The target is a nucleotidyltransferase domain-containing protein from Bacteroidota.

Target sequence: MENTLNSLISSLKLLSNNKCYLFGSIIDENRNLKNDIDILILYKNENEPKIIREKLDQILILFPIHIIFLTYEEEDELNFIQRVNAVLI

Starting nanobody, numbered sequentially along the chain: QVQLVESGGGLVQPGGRLRLSCAASGFWDDIDMVQWYRQSPGTERELVAAIVLYYDITDYGDSVKGRFTISRDNAKTTVYLEMNSLKPEDTATYYCSARYEADYYWGRGTQVTVSS

Predicted structure:
Amino acid sequence: MENTLNSLISSLKLLSNNKCYLFGSIIDENRNLKNDIDILILYKNENEPKIIREKLDQILILFPIHIIFLTYEEEDELNFIQRVNAVLI
Amino acid sequence: QVQLVESGGGLVQPGGRLRLSCAASGFWDDIDMVQWYRQSPGTERELVAAIVLYYDITDYGDSVKGRFTISRDNAKTTVYLEMNSLKPEDTATYYCSARYEADYYWGRGTQVTVSS
């Protein structure tokens, strides 16, 4: 988990055009790090989710990582970040 | 490819109830959000309800909050809109849409008419 999380964070920080967030059990007070890693990625261009998943492919097969992609407009409507207490990477 | 079929529309009296279904075929496990929109003649399409499938996070338009409920049944690959306390103002064509990555897929719509 910890090596996978560190590799994921490093890869996500290279995505200069995207805001990426952690949420779910990995940031909860119990720190149940044996469960999924939950990631929110905000994007603008419709091709970005596919390109980003391809860049992360080797990491995604090592551990159950769940990624939701939202446009900034969709996030404004849903207020997802606040509702799940997501933390900016 | 995702195909969406809405059903459950019809004519109902004010105060009545209906349940709309949005049945999906294709990539169900990869759909991350389903939305219901509605449109009356001469108006813009209006968001009614949304559900982020994996997280069960829901959202509702102000005009339907407390009266409508969105839900899903993974075994039937179907999203529902339960509409209670229907008003004449709810008369519209209701469309479901599904988001797969950045692409949106739309159903053909189902008519709901609330009239005495």
């Amino acid at each position: 988990m910890e090596n996978t999380l560190n590799s994921l964070i490093s890869s996500l920080k290279l995505l200069s055009n995207n805001k990426c967030y952690l949420f779910g059990s990995i940031i909860d007070e119990n720190r149940n790090l044996k469960n999924d890693i939950d990631i929110l990625i905000l994007y603008k261009n419709e091709n970005e989710p596919k390109i980003i998943r391809e860049k992360l492919d080797q990491i995604l097969i090592l551990f159950p990582i769940h990624i939701i992609f939202l446009t900034y407009e969709e996030e404004d409507e849903l207020n997802f970040i606040q509702r799940v207490n997501a933390v900016l990477i | 490819q995702v195909q969406l079929v809405e059903s459950g529309g019809g004519l109902v009296q004010p105060g009545g109830r209906l349940r709309l279904s949005c049945a999906a075929s294709g990539f169900w496990d990869d759909i991350d959000m389903v939305q219901w929109y509605r449109q009356s003649p001469g108006t813009e399409r209006e968001l009614v309800a949304a559900i982020v499938l994996y997280y069960d996070i829901t959202d509702y338009g102000d005009s339907v909050k407390g009266r409508f409920t969105i839900s899903r049944d993974n075994a039937k690959t179907t999203v529902y809109l339960e509409m209670n306390s229907l008003k004449p103002e709810d008369t519209a064509t209701y469309y479901c849409s599904a988001r797969y990555e950045a692409d949106y897929y739309w159903g053909r719509g189902t008519q709901v008419t609330v009239s005495s």

All structures and binding changes here are computational predictions, not measurements.

## Round 1

What happens when the starting binder takes Val52 to Phe and Tyr54 to Asp in CDR2, plus Ala102 to Tyr in CDR3?

Result: Predicted binding weakens sharply. Originally, Val52 grazes target Ile68, Leu78 and Phe80, Tyr54 hydrogen-bonds to target Asp36 and rests against His66, and Ala102 meets target Pro49. The variant cannot be placed reliably. The larger rings may crowd the interface, and Asp54 may repel target Asp36.

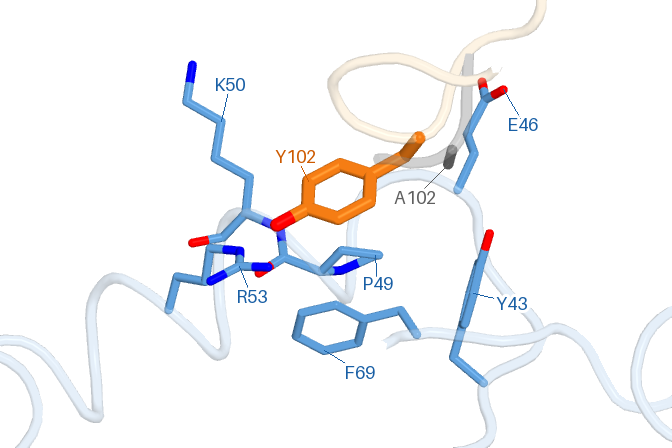
Ala102 to Tyr, overlaid on the earlier pose near target Glu46, Pro49 and Phe69, with the old side chain gray, the new one orange and target residues blue. These views use one predicted model apiece and draw its polar contacts as dashes; the description keeps to bonds found in a majority of the models.

## Round 2

How does the binder fare with Tyr54 to Gln, Tyr55 to Arg, Ala102 to Gly and Tyr104 to Phe?

Result: These mutations are predicted to weaken binding greatly, leaving the pose uncertain. Binder Tyr55 normally nestles against target Phe23, His66, Ile68 and Phe80 and hydrogen-bonds to Asp38 and His66, a mixed site that seems suited to a ring with a polar tip. Binder Phe104 also lacks the hydroxyl for Tyr104's hydrogen bond to target Glu74.

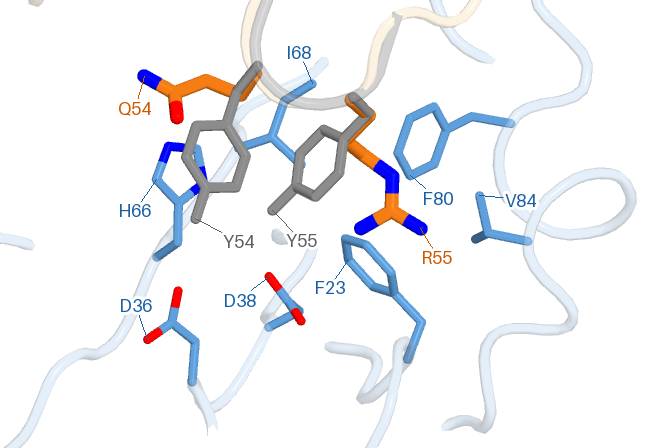
Tyr55 to Arg and Tyr54 to Gln, overlaid on the earlier pose near target Phe23, Asp36, Asp38 and His66.

## Round 3

What follows from Asp32 to Tyr in CDR1, with Tyr55 to Phe, Arg99 to Ile and Tyr104 to Phe?

Result: A large loss of binding is predicted. Binder Asp32 only brushes target Phe69, but Arg99 in CDR3 hydrogen-bonds to that residue's backbone and forms a salt bridge with target Glu74. Isoleucine can do neither, and both tyrosines lose their hydroxyls. Removing these polar groups may be why no dependable pose emerges.

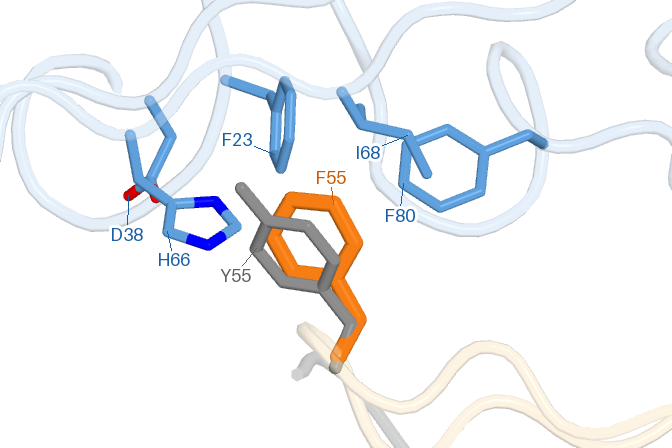
Tyr55 to Phe, overlaid on the earlier pose among target Phe23, Asp38, His66 and Phe80.

## Round 4

What about Asp32 to Trp, Arg99 to Ile, Glu101 to Asp and Tyr104 to Lys?

Result: Modelled binding is again much weaker, with no trustworthy pose. Binder Glu101 had only a marginal contact with target Arg53, whereas Arg99 and Tyr104 both engaged target Glu74. Lys104 offers a positive charge but evidently cannot rescue this combination, and the individual effects are inseparable.

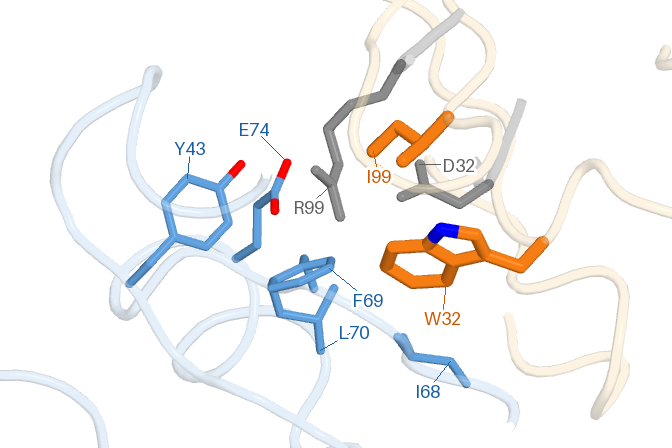
Arg99 to Ile and Asp32 to Trp, near target Ile68, Phe69 and Glu74.

## Round 5

What does Glu101 to Asp do alone?

Result: It is predicted to strengthen binding greatly, and this variant becomes the running best. Where the glutamate just grazed target Arg53, the aspartate forms a salt bridge with it and sits against target Pro49 and Phe69. Binder Met33 loses its contact with target Glu74.

The charge is unchanged, so the likely explanation is geometry: a side chain one carbon shorter seems to put the carboxylate where the helix bearing Arg53 can meet it. Round 4 included this same mutation, showing how companions can mask a useful change.

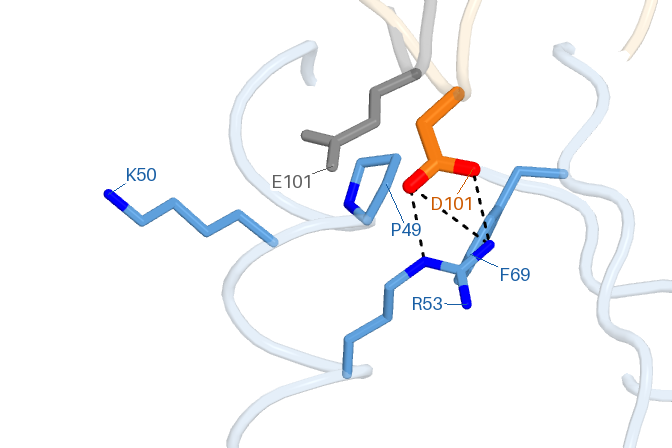
Glu101 to Asp, near target Pro49, Arg53 and Phe69.

## Round 6

How does the running best respond to Asp101 to Arg?

Result: Predicted binding drops steeply. The salt bridge and the contacts with target Pro49 and Phe69 disappear, leaving a faint touch on Arg53. Binder Ala102 also loses target Tyr43 and Glu46, and binder Asp59 loses Leu78. A long, positive side chain facing another arginine probably brings both repulsion and a poor fit.

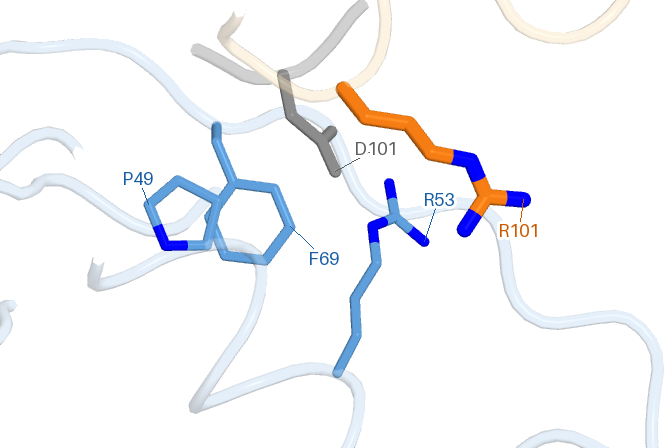
Asp101 to Arg, near target Pro49, Arg53 and Phe69.

## Round 7

What comes of Arg99 to Trp, Asp101 to Thr and Tyr104 to Thr, all in CDR3?

Result: The trio is predicted to weaken binding severely, and its pose is unresolved. Neutral residues cannot reproduce the salt bridges to target Glu74 and Arg53, and Thr104 may be too short to reach Glu74 as the tyrosine did.

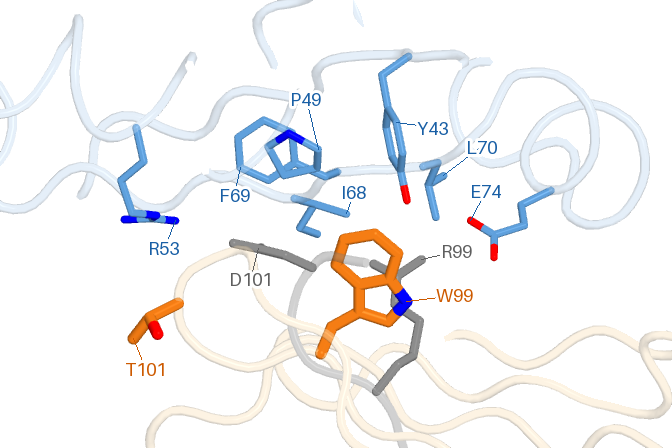
Arg99 to Trp and Asp101 to Thr, near target Arg53, Phe69 and Glu74.

## Round 8

And Tyr54 to Arg, Tyr55 to Val and Thr58 to Val, all in CDR2?

Result: Far weaker binding is predicted, without a credible pose. Binder Thr58 hydrogen-bonds to target Arg83 through its backbone, which valine could in principle preserve. Val55 is a likelier suspect, lacking both the ring that met target Phe23 and Phe80 and the hydroxyl that served Asp38 and His66, though it is not tested alone.

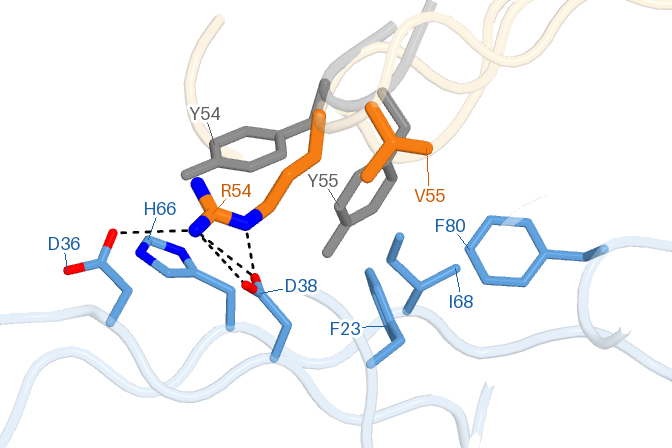
Tyr55 to Val and Tyr54 to Arg, near target Phe23, Asp36, Asp38 and His66.

## Round 9

What is the effect of Asp30 to Glu in CDR1?

Result: Predicted binding is essentially unchanged, so the running best stays. Neither side chain makes a lasting contact with the target. The one-carbon difference that matters at binder position 101 seems unimportant here, where there is no partner to fit.

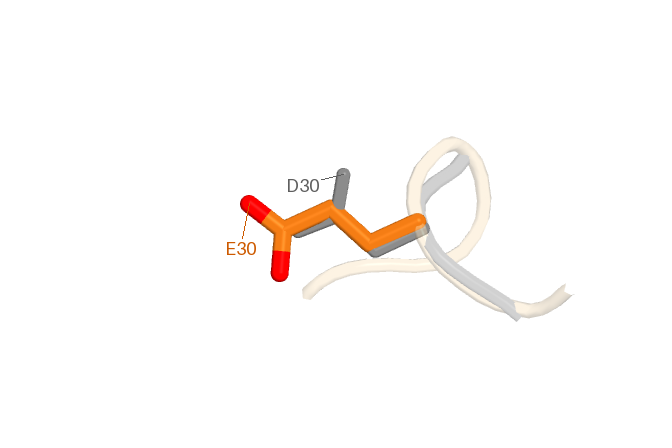
Asp30 to Glu, with no target residue close enough to draw.

## Round 10

How do Val52 to Leu, Arg99 to Ile, Tyr100 to Trp and Asp101 to Gln combine?

Result: Together they are predicted to weaken binding substantially, and the binder has no well-defined placement. Binder Val52 and Tyr100 made only light contacts, the latter with target Arg53. The more obvious cost is removing the charges that paired with target Glu74 and Arg53.

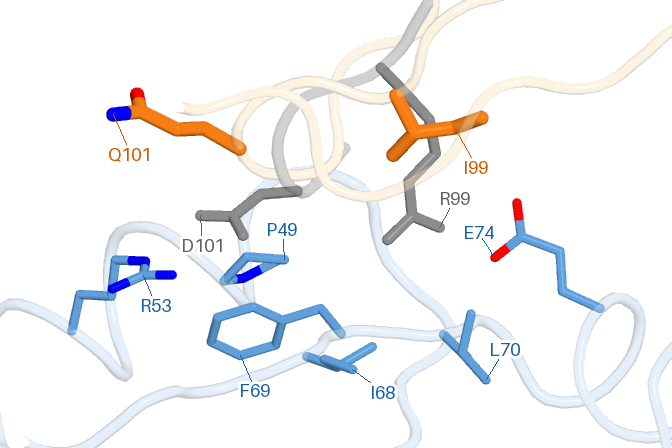
Asp101 to Gln and Arg99 to Ile, near target Arg53, Phe69 and Glu74.

## Round 11

What happens with Tyr55 to Phe, Asp101 to Asn and Ala102 to Ser?

Result: Modelled binding falls a long way, and the pose becomes unreliable. Each mutation roughly preserves shape while altering chemistry. Phe55 lacks the hydroxyl for target Asp38 and His66, Asn101 lacks the charge for target Arg53, and Ser102 adds polarity where alanine fitted against target Tyr43, Glu46 and Pro49. Similar shape alone appears insufficient.

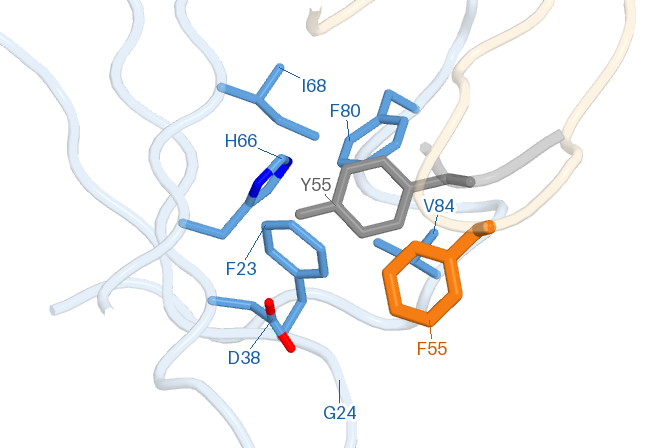
Tyr55 to Phe, among target Phe23, Asp38, His66 and Phe80.

## Round 12

Where do Asp59 to Arg, Asp101 to Gln and Ala102 to Tyr lead?

Result: This set is predicted to weaken binding. Binder Asp59 sat near the like-charged target Glu77; Arg59 hydrogen-bonds to its backbone and stays against Glu77 and Leu78. Binder Tyr102 meets target Pro49 and Phe69 but gives up Tyr43 and Glu46, while Gln101 disengages.

Binder Met33 and Val52 gain hydrophobic contacts, but Tyr54 loses target Asp36 and Tyr55 loses His66. The gains apparently fail to offset these losses and the missing salt bridge to Arg53.

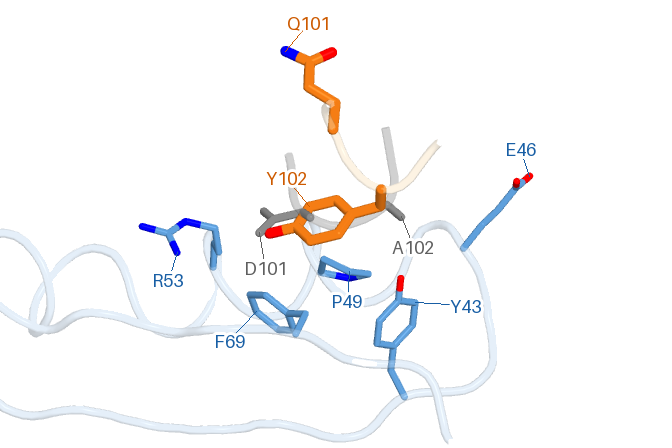
Ala102 to Tyr and Asp101 to Gln, near target Pro49, Arg53 and Phe69.

## Round 13

What about Met33 to Phe, Tyr54 to Val, Asp59 to Glu and Tyr100 to Ile?

Result: The prediction is for much weaker binding, with no convincing pose. A rigid ring may fit poorly where binder Met33 skimmed target Glu74 and Leu78, and Glu59 keeps a negative charge beside target Glu77. The earlier contacts do not single out a cause.

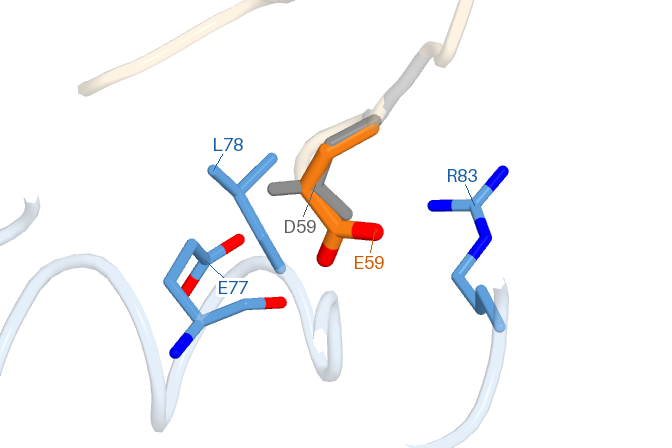
Asp59 to Glu, overlaid on the earlier pose near target Glu77, Leu78 and Arg83.

## Round 14

What does Tyr100 to Val do by itself?

Result: It leaves predicted binding about the same and is not carried forward. Valine gives up the tyrosine's glancing contact with target Arg53, and binder Tyr55 loses its hydrogen bond and packing with target His66. Neither interaction appears essential.

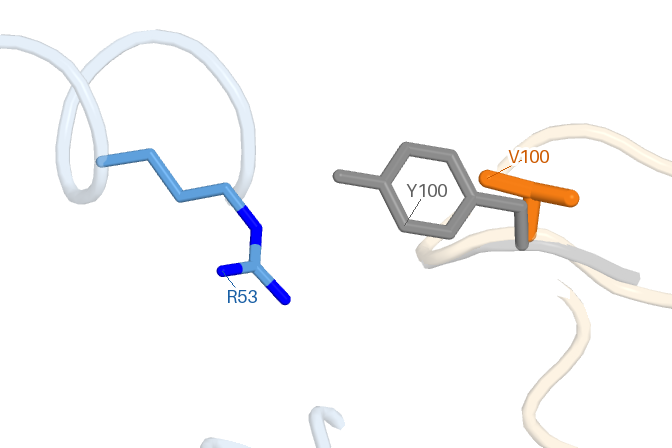
Tyr100 to Val, near target Arg53.

## Round 15

How does the binder fare with Asp56 to Gly, Ile57 to Val and Arg99 to Lys?

Result: The combination is predicted to strengthen binding, and all three mutations join Asp101 in the running best. Binder Lys99 keeps the salt bridge with target Glu74, trades the hydrogen bond to Phe69's backbone for one to Tyr43, and lies against Leu70 and Glu74. Binder Val57 preserves the contacts with target Phe80 and Arg83, while position 56 stays out of contact.

Binder Met33 also settles against target Glu74 and Leu78, and Val52 against Leu78. The slimmer lysine may allow a closer fit, but no mutation can be credited alone.

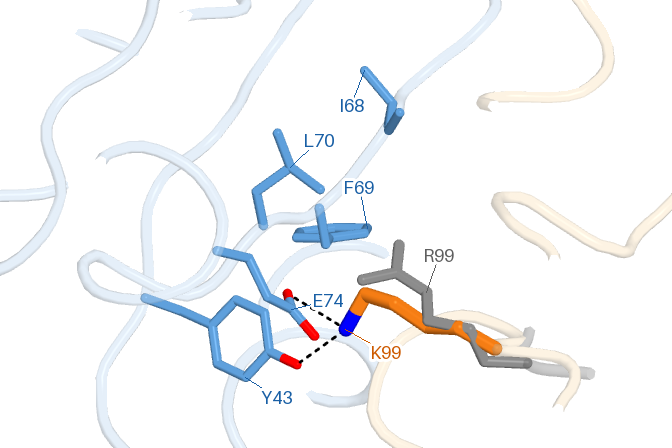
Arg99 to Lys, near target Tyr43, Leu70 and Glu74.

## Round 16

What follows from Asp59 to Lys, Asp101 to Tyr and Tyr104 to Val?

Result: Binding is predicted to weaken markedly. Binder Lys59 removes the like-charge pairing with target Glu77 and still touches Glu77 and Leu78, while Lys99 gains a hydrogen bond to target Phe69's backbone. However, Tyr101 lies against target Pro49, Lys50 and Arg53 without a salt bridge, and Val104 loses the hydrogen bond to target Glu74. Those polar losses probably dominate.

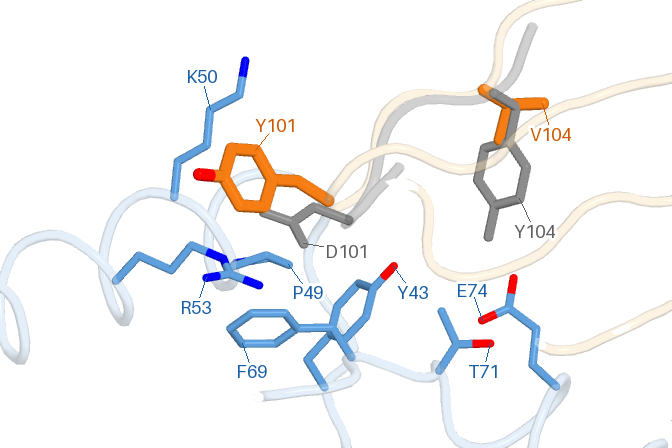
Asp101 to Tyr and Tyr104 to Val, near target Pro49, Arg53 and Glu74.

## Round 17

What comes of Trp28 to Thr, Asp30 to Glu, Tyr54 to Asn and Tyr100 to Val?

Result: These mutations are predicted to strengthen binding, and all enter the running best. Binder positions 28, 30 and 100 have no lasting target contact before or after. Asn54 gives up the tyrosine's contacts with target Asp36 and His66, and binder Tyr55 also loses His66.

The contacts do not explain the gain. The mutations at 30 and 100 each made little difference alone on an earlier running best, which hints at position 28, position 54 or a combined effect.

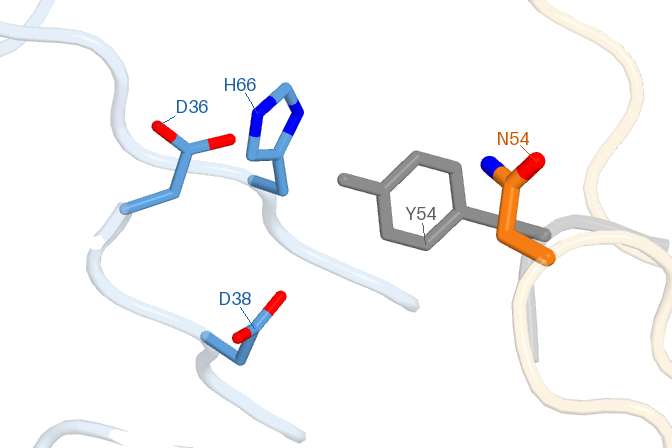
Tyr54 to Asn, near target Asp36, Asp38 and His66.

## What the predictions favor

The best design overall comes from round 17. Its interface is modelled with confidence, and it is predicted to bind far more strongly than the start.

Final sequence: QVQLVESGGGLVQPGGRLRLSCAASGFTDEIDMVQWYRQSPGTERELVAAIVLNYGVTDYGDSVKGRFTISRDNAKTTVYLEMNSLKPEDTATYYCSAKVDADYYWGRGTQVTVSS

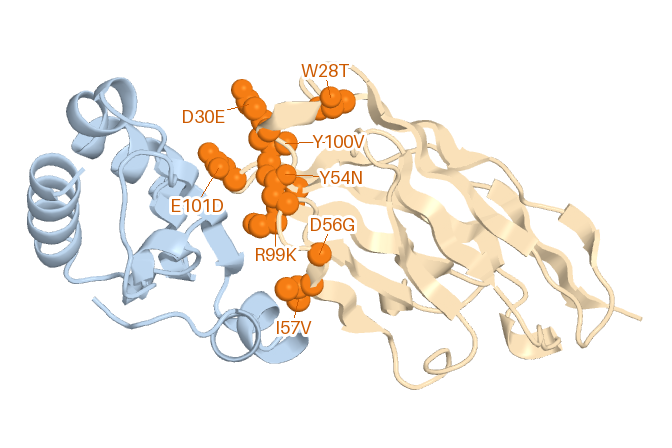
The final complex, with the target pale blue, the binder pale orange and side chains that differ from the start as orange spheres.

The predictions favor a short acid at binder position 101, paired with target Arg53 beside Pro49 and Phe69. This is the best-supported preference, since aspartate beats both glutamate and arginine in single mutations. They also favor a positive residue at 99 and a tyrosine at 104, both engaging target Glu74, and a tyrosine at 55 that meets target Phe23 and Phe80 and hydrogen-bonds to Asp38. That evidence comes from combined mutations and is less direct.

Modest hydrophobic side chains complete the modelled interface: binder Met33, Val52 and Val57 cover target Leu78 and Phe80 between them, and Ala102 fits by Tyr43 and Pro49. The backbone of binder Thr58 holds target Arg83. Binder positions 30 and 100 tolerate the changes tested alone, and bonds to target Asp36 and His66 appear dispensable.

The predictions discourage reversing or removing the charge at binder position 101, putting a hydrophobic residue at 99, or replacing Tyr55 or Tyr104. Relieving the like-charge pairing at binder position 59 remains untested alone, and it does not rescue designs that give up the salt bridge to target Arg53.